# Mutating a helical minibinder against a DUF5678 protein

The target is a bacterial DUF5678 domain-containing protein, and the starting design is a 90-residue minibinder. All structures and binding outcomes here come from computational prediction, not measurement.

Target sequence: MYKTKFSNDEYFRKNFTELVNKYGGLWIAIAGGKKVMVGPKHMLSEMFKKARKKFPGDTPLISPIPKKEEIQCIL

Starting design: NSAEFLKYYFLMTKFLQPVMKVINKVEDEDFSDETLDKAFDIAIDAADYYFKSNGKINLKEALKEVLKKLSKVFKEGESALESALESLEQ

A model of the two together, with the target as the first chain:
């Protein structure tokens, strides 16, 4: 059985604008090339564990999502 | 678009992602929430320090310092964590 080659980095890069608009100021856990959980900083361990359980062969990507005003040059 | 986006993307892909890969490889056992929280705090604090250095800190040295702190949290040898990081680059 061949493993799917989705990159969690690619998900974050392709969806960055949407994540900023919807979830700026929060954190995201990405696994299996998909958004698994978004939450505040104090929930990171729960988010990591959830991502590992949902995609047990993958390394979760954990990243802060910047606020829209932190980017400055969106246009 | 902005320089801040590029710095943010670089931090995520070149610092946090490698650190997460090391944590995931060591985490074959169920770690407690407290252990993982400490590991994430170490990684986040180091990433913030590296980011604020604005390129004046060597990336490999910054990662080495993170691995040193993680070795205390996971009770793993520093060289074992470095080997785990290097094996993930293949």
């Amino acid at each position: 059985m061949y493993k799917t080659k989705f990159s969690n980095d690619e998900y974050f890069r392709k969806n960055f604008t949407e994540l900023v608009n919807k979830y700026g100021g929060l954190w995201i856990a990405i696994a299996g090339g998909k958004k698994v959980m978004v939450g505040p900083k104090h929930m990171l361990s729960e988010m990591f564990k959830k991502a590992r359980k949902k995609f047990p062969g993958d390394t979760p990507l954990i990243s802060p999502i910047p606020k829209k005003e932190e980017i400055q040059c969106i246009l | 678009n902005s320089a801040e986006f590029l710095k943010y993307y670089f931090l995520m892909t070149k610092f946090l992602q490698p650190v997460m890969k090391v944590i995931n490889k060591v985490e074959d056992e169920d770690f407690s929430d407290e252990t993982l929280d400490k590991a994430f705090d170490i990684a986040i604090d180091a990433a913030d320090y590296y980011f604020k250095s604005n390129g004046k800190i060597n990336l490999k040295e910054a990662l080495k310092e993170v691995l040193k702190k993680l070795s205390k949290v996971f009770k793993e040898g520093e060289s074992a964590l470095e080997s785990a990081l290097e094996s993930l680059e293949q």

The binder meets the target mainly through two helices. On the first, Phe5, Tyr8 and Met12 cover a patch formed by target Phe12, Phe16, Leu61 and Pro66. On the second, Leu36, Phe40 and Ile44 lie along a surface that includes target Trp27, Leu44, Ser45 and Phe48. Binder Glu27 and Asp33 form salt bridges with target Arg52 and Lys49, respectively. Each candidate is made from the best design so far.

## Glu4Asn and Asp37Asn

Glu4Asn with Asp37Asn leaves predicted affinity about level. Binder position 4 gives up a marginal contact with target Glu70, and position 37 loses its hydrogen bond to target Ser45. Neither interaction appears essential, and the starting design stays.

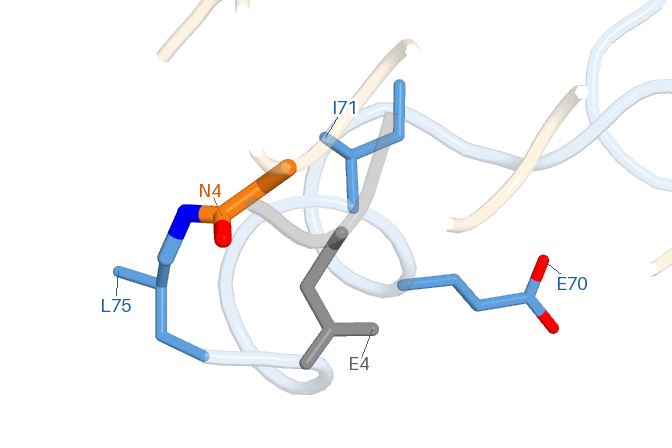
Glu4Asn, with the old side chain gray, the new one orange, and target Glu70, Ile71 and Leu75 blue. Here and below, any dashes link polar atoms that lie close in one sampled model; some don't hold up in repeat predictions, and the text doesn't count them.

## Phe5Met, Met12Tyr and Lys21Asp

This candidate is predicted to bind about as well as the start and is set aside. In a shifted pose, binder Met5 reaches target Pro66, Ile71 and Ile74, and Tyr12 moves to target Trp27 and Pro64. Binder Asp21 lets go of target Thr59, so gains and losses may cancel.

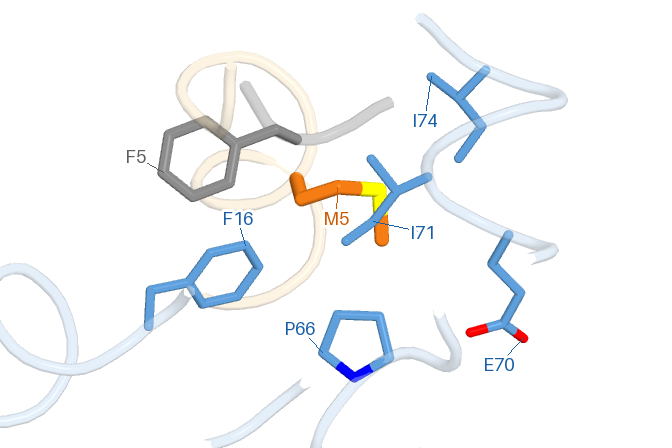
Phe5Met beside target Phe16, Pro66, Ile71 and Ile74.

## Lys21His and Phe40Leu

Predicted binding hardly changes with Lys21His and Phe40Leu, and neither is kept. The histidine only grazes target Thr59. The smaller leucine holds target Leu44 and Ser45 but loses Phe48, at no evident net cost here.

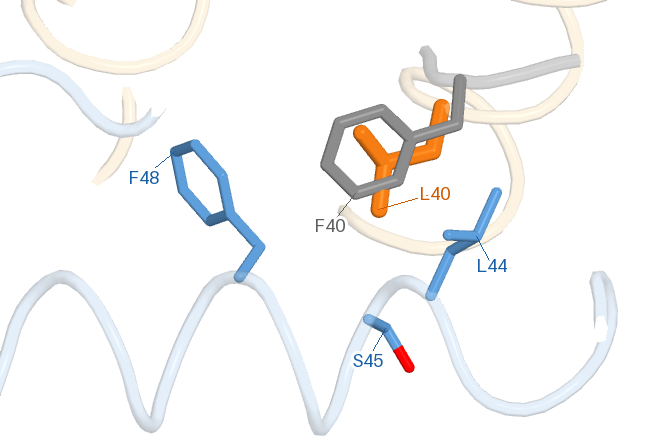
Phe40Leu with target Leu44, Ser45 and Phe48.

## Asn1Glu and Met12Phe

By the score, this pair roughly ties with the start, which remains the best design so far. Binder position 1 makes no lasting contact in either form. At position 12, the new ring trades target Phe12 and Leu61 for Pro64, one nonpolar surface for another.

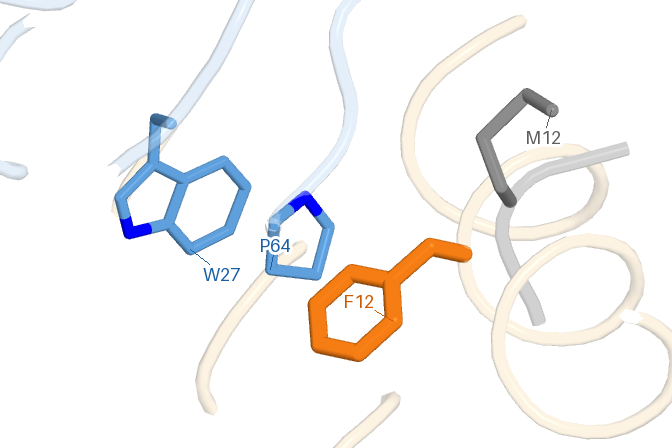
Met12Phe near target Trp27 and Pro64, with the old binder laid onto the new pose.

## Tyr8Arg, Asp33Glu and Leu36Glu

These mutations are predicted to weaken binding. Binder Glu33 preserves the salt bridge, but Arg8 loses target Phe16, and Glu36 gives up leucine's packing against target Ser45, Phe48 and Lys49. Placing charges at two packing positions is a plausible cause.

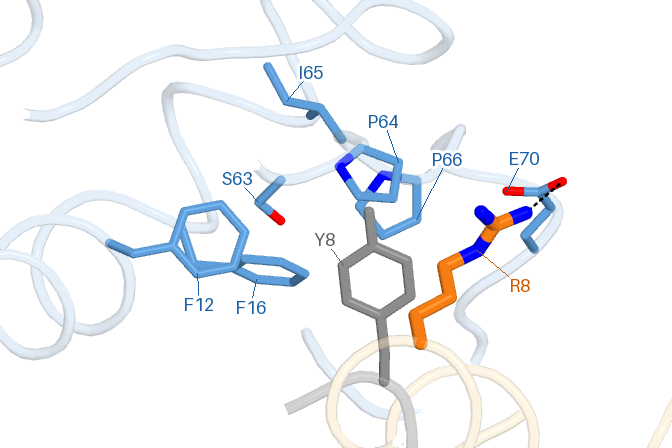
Tyr8Arg near target Phe12, Phe16 and Pro66.

## Met20Val and Asn24Ala

Predicted affinity rises with Met20Val and Asn24Ala, and both are carried forward. On the first helix, methionine touches only target Ile62, whereas valine also meets target Phe48 and Pro60. Alanine forfeits hydrogen bonds to target Arg52 and Thr59. The pose shifts, suggesting that shorter side chains let the helix settle well enough to offset that loss.

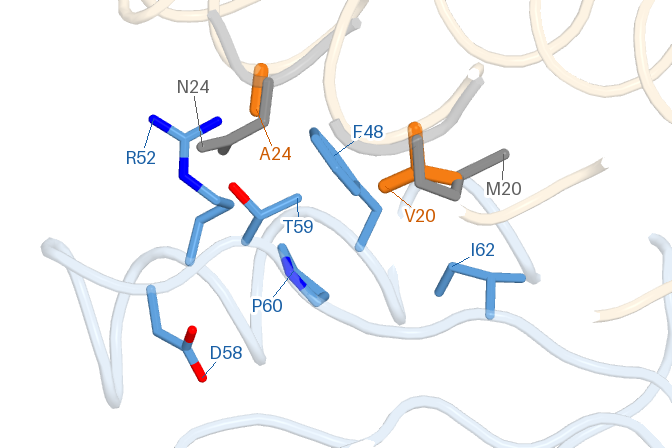
Asn24Ala and Met20Val with target Phe48, Arg52, Thr59, Pro60 and Ile62.

## Met12Gln, Asp28Glu and Leu36Glu

This candidate is inferior by the score to the new best design. Binder position 12 still touches target Pro64, and loop position 28 stays out of contact. Binder Glu36 gains a hydrogen bond to target Ser45 but loses packing against Lys49. That bond may not repay the cost of stripping water from a carboxylate.

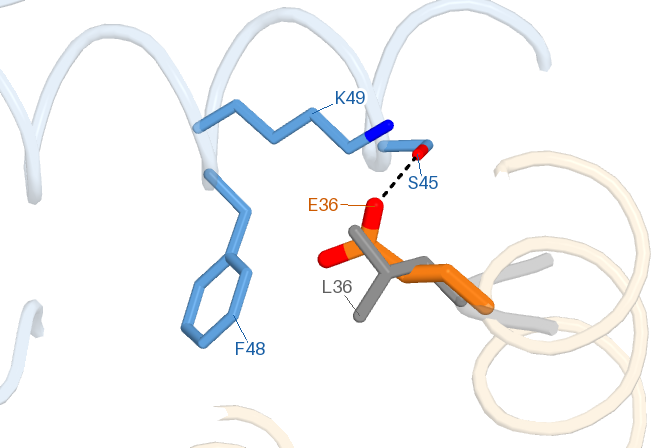
Leu36Glu beside target Ser45, Phe48 and Lys49.

## Gln17Ser and Lys21Pro

With Gln17Ser and Lys21Pro, predicted affinity falls. The short serine loses glutamine's contact with target Leu61. Proline still rests against target Thr59, but it lacks a backbone amide hydrogen and may strain the first helix.

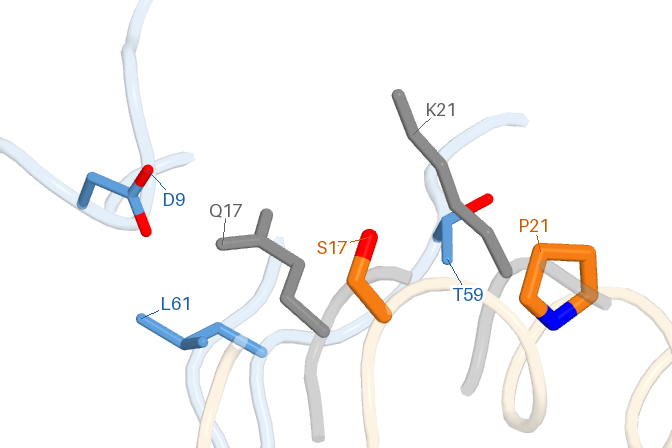
Gln17Ser and Lys21Pro with target Asp9, Thr59 and Leu61.

## Asp28Trp and Phe40Tyr

Together, Asp28Trp and Phe40Tyr are predicted to weaken binding sharply. Beforehand, binder Phe40 sits against target Leu44, Ser45 and Phe48. The candidate cannot be placed reliably, so it has no contacts to explain the result, though tyrosine's hydroxyl might suit that largely nonpolar site poorly.

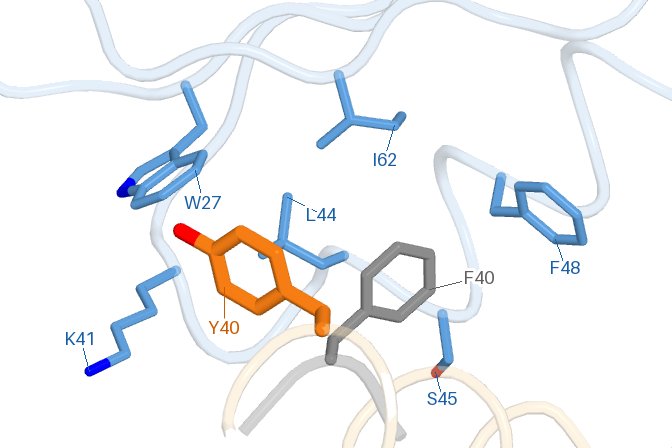
Phe40Tyr near target Leu44, Ser45 and Phe48, with the candidate laid onto the earlier pose.

## Ser2Lys and Phe40Leu

The pairing of Ser2Lys with Phe40Leu lowers predicted affinity. Lysine loses serine's faint contacts with target Gln72 and Ile74, and leucine again misses target Phe48. Since Phe40Leu is tolerated in the earlier candidate, either its cost depends on the surrounding design or the lysine contributes.

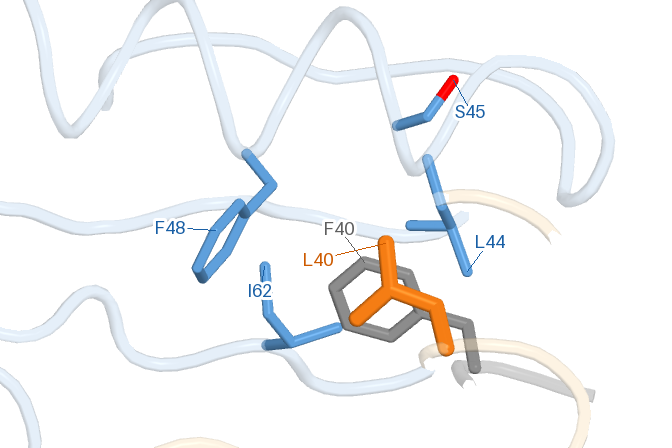
Phe40Leu among target Leu44, Ser45, Phe48 and Ile62.

## Tyr9Phe, Ala43Met and Ile44Val

This trio is predicted to strengthen binding and joins the best design so far. As the pose shifts, binder position 9 leaves target Pro64, Ile65 and Pro66 for Asp9 and Arg13, while binder Phe5 picks up target Arg13 and Phe16. On the second helix, Met43 brushes target Trp27, Leu44 and Ile62, and Val44 keeps target Trp27 but loses Lys41. The gain may reflect the overall reseating, and no single mutation can be credited.

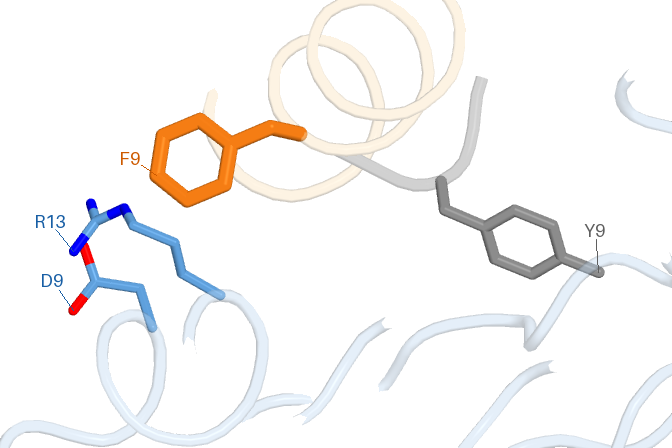
Tyr9Phe with target Asp9 and Arg13, the old binder laid onto the new pose.

## Met12Phe, Val20Trp and Phe40Ile

Predicted affinity drops for this candidate. In another shifted pose, binder position 12 exchanges target Asp9, Phe12, Leu61 and Ser63 for Pro64, and binder Ile40 lacks the contact with target Phe48. Tryptophan adds a hydrogen bond to the backbone of target Ile62, apparently too little to compensate.

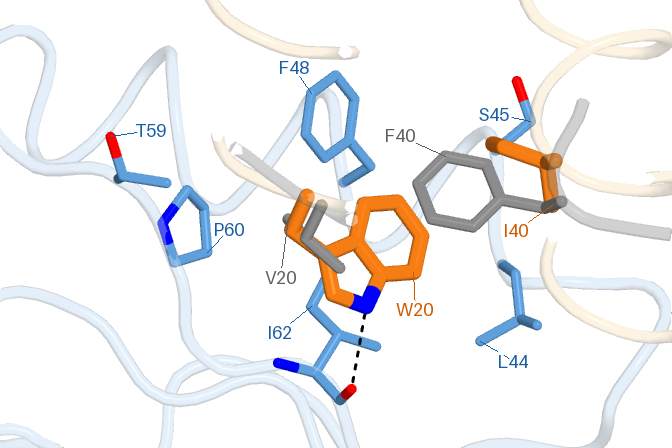
Val20Trp and Phe40Ile with target Leu44, Phe48 and Ile62.

## Phe5Leu, Lys7Arg and Met43Gln

The resulting design is far inferior by the score. It removes the binder ring lying against target Arg13 and Phe16 and puts a polar amide at position 43, previously near nonpolar target residues. Either could matter, but without a dependable pose the cause remains open.

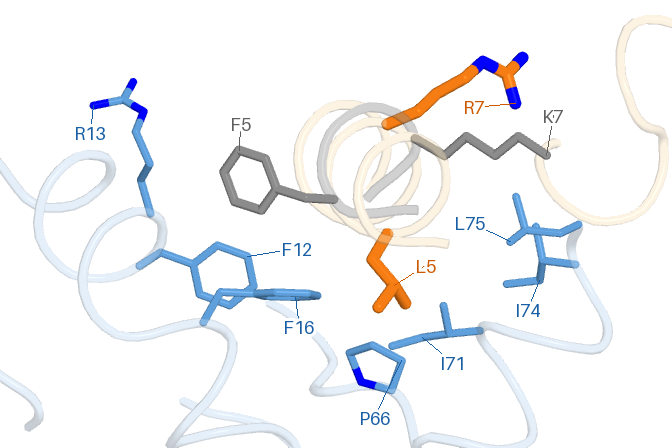
Phe5Leu and Lys7Arg near target Arg13, Phe16 and Ile71, with the candidate laid onto the earlier pose.

## Glu4Gln and Glu27Gln

Replacing both glutamates with glutamine has little effect on predicted binding, and neither mutation is retained. Binder position 4 loosens its contact with target Ile71. In the binder's loop, Gln27 stays against target Phe48 without the salt bridge to Arg52, suggesting that this charge pair adds little.

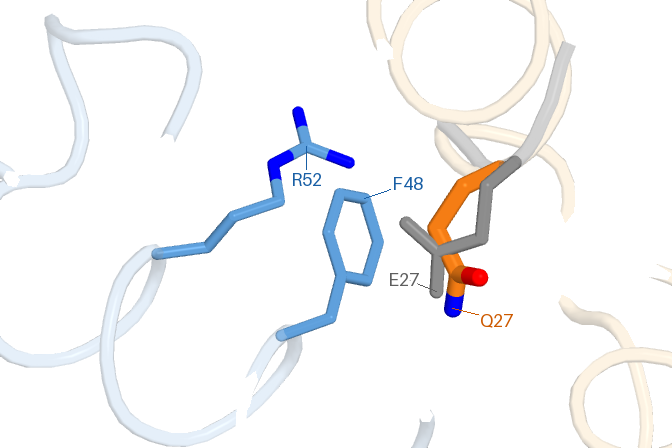
Glu27Gln beside target Phe48 and Arg52.

## Glu4Lys, Leu11Ile and Phe40Tyr

Predicted affinity falls steeply with these mutations. The original side chains touch target Ile71, Pro64 (lightly) and the Phe48 patch, but the candidate has no trustworthy pose for comparison. Phe40Tyr is shared with an earlier large loss, which casts suspicion on it without isolating it.

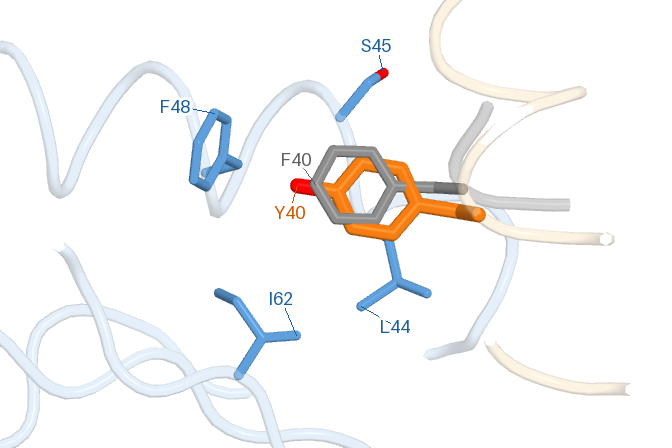
Phe40Tyr with target Leu44, Ser45, Phe48 and Ile62.

## Ser2Ala and Thr13Val

Ser2Ala with Thr13Val is superior by the score, and both are kept. Neither original residue holds a stable contact, whereas alanine meets target Gln72 and Cys73 and valine meets target Phe12. The pose shifts, moving binder Phe5 onto target Pro66, Glu70 and Ile71. Valine has a methyl in place of threonine's hydroxyl, which probably suits its aromatic neighbor.

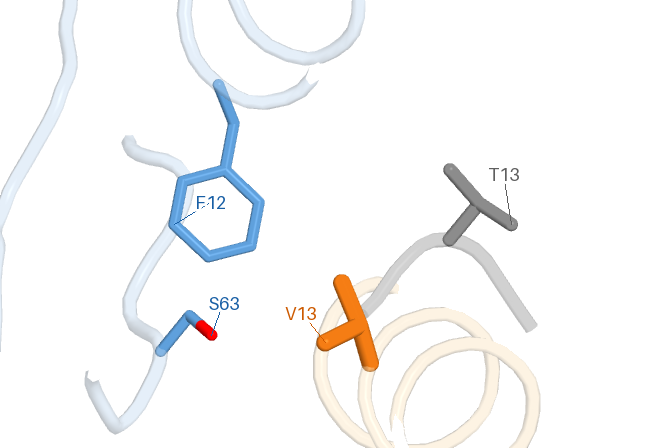
Thr13Val near target Phe12 and Ser63, with the old binder laid onto the new pose.

## Phe40Leu, Asn58Ser and Glu65Ser

Weaker binding is predicted for this combination. Binder positions 58 and 65 make no persistent target contact before or after. Leucine once more loses target Phe48, while binder Leu6, Phe9 and Phe10 also shed contacts, hinting at a disturbance that reaches the first helix.

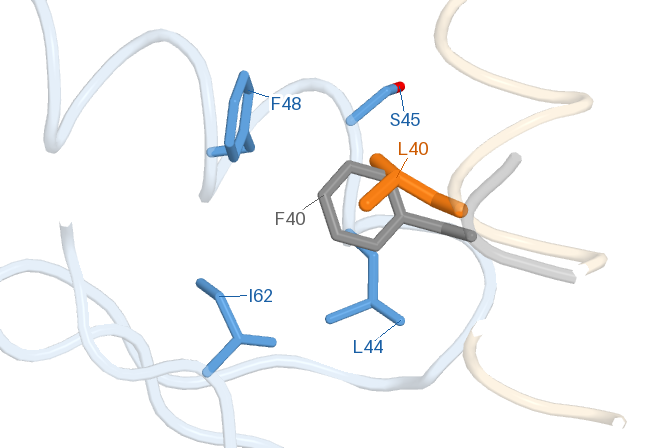
Phe40Leu near target Leu44, Ser45, Phe48 and Ile62.

## Phe10Tyr and Phe40Trp

Phe10Tyr and Phe40Trp bring a large fall in predicted affinity. Tyrosine keeps target Arg13 but loses Phe12 and Phe16. Tryptophan adds target Ile62, yet binder Ile23 and Ala24 lose target Phe48 and Arg52, respectively. The hydroxyl may disfavor the aromatic patch, and the larger ring may displace its neighbors.

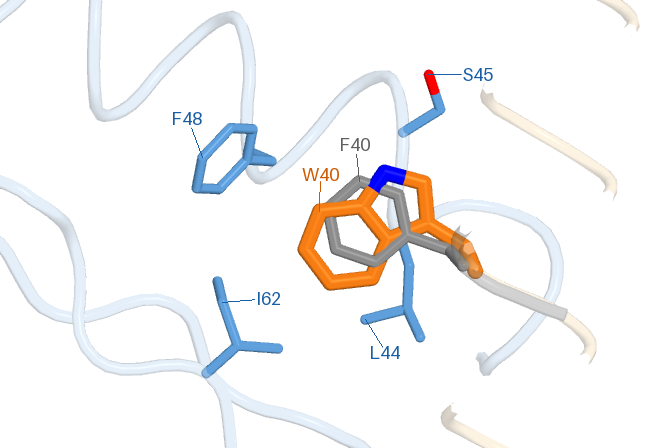
Phe40Trp among target Leu44, Ser45, Phe48 and Ile62.

## What the predictions favor

The best design overall carries Ser2Ala, Tyr9Phe, Thr13Val, Met20Val, Asn24Ala, Ala43Met and Ile44Val. It is far superior to the start by the score, and its interface is predicted with confidence.

Final design: NAAEFLKYFFLMVKFLQPVVKVIAKVEDEDFSDETLDKAFDIMVDAADYYFKSNGKINLKEALKEVLKKLSKVFKEGESALESALESLEQ

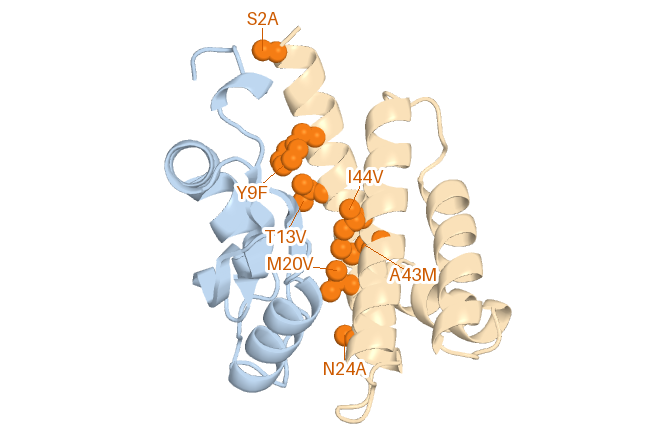
The final complex, with the target pale blue, the binder pale orange and the mutated side chains as orange spheres.

The predictions favor a largely nonpolar first helix. Phenylalanines at binder positions 5, 9 and 10, along with Val13, cover the target surface around Phe12, Phe16 and Pro66. Compact Val20 and Ala24 on the binder fit beside target Phe48, and binder Ala2 meets target Gln72 and Cys73.

On the second helix, they favor Leu36 and Phe40 against target Ser45 and Phe48, with nonpolar Met43 and Val44 against target Trp27. Polar contacts from binder Gln17, Glu27, Asp33 and Asp37 complete the interface, though the charges at 27 and 37 seem dispensable.

The predictions argue most strongly against tyrosine or tryptophan at binder position 40, where candidates with smaller aliphatic residues at best break even. Glutamate at 36, proline at 21 and tryptophan at 20 also look worth avoiding, as does added polarity at 10 or 43. Because every candidate combines mutations, each of these preferences remains an inference.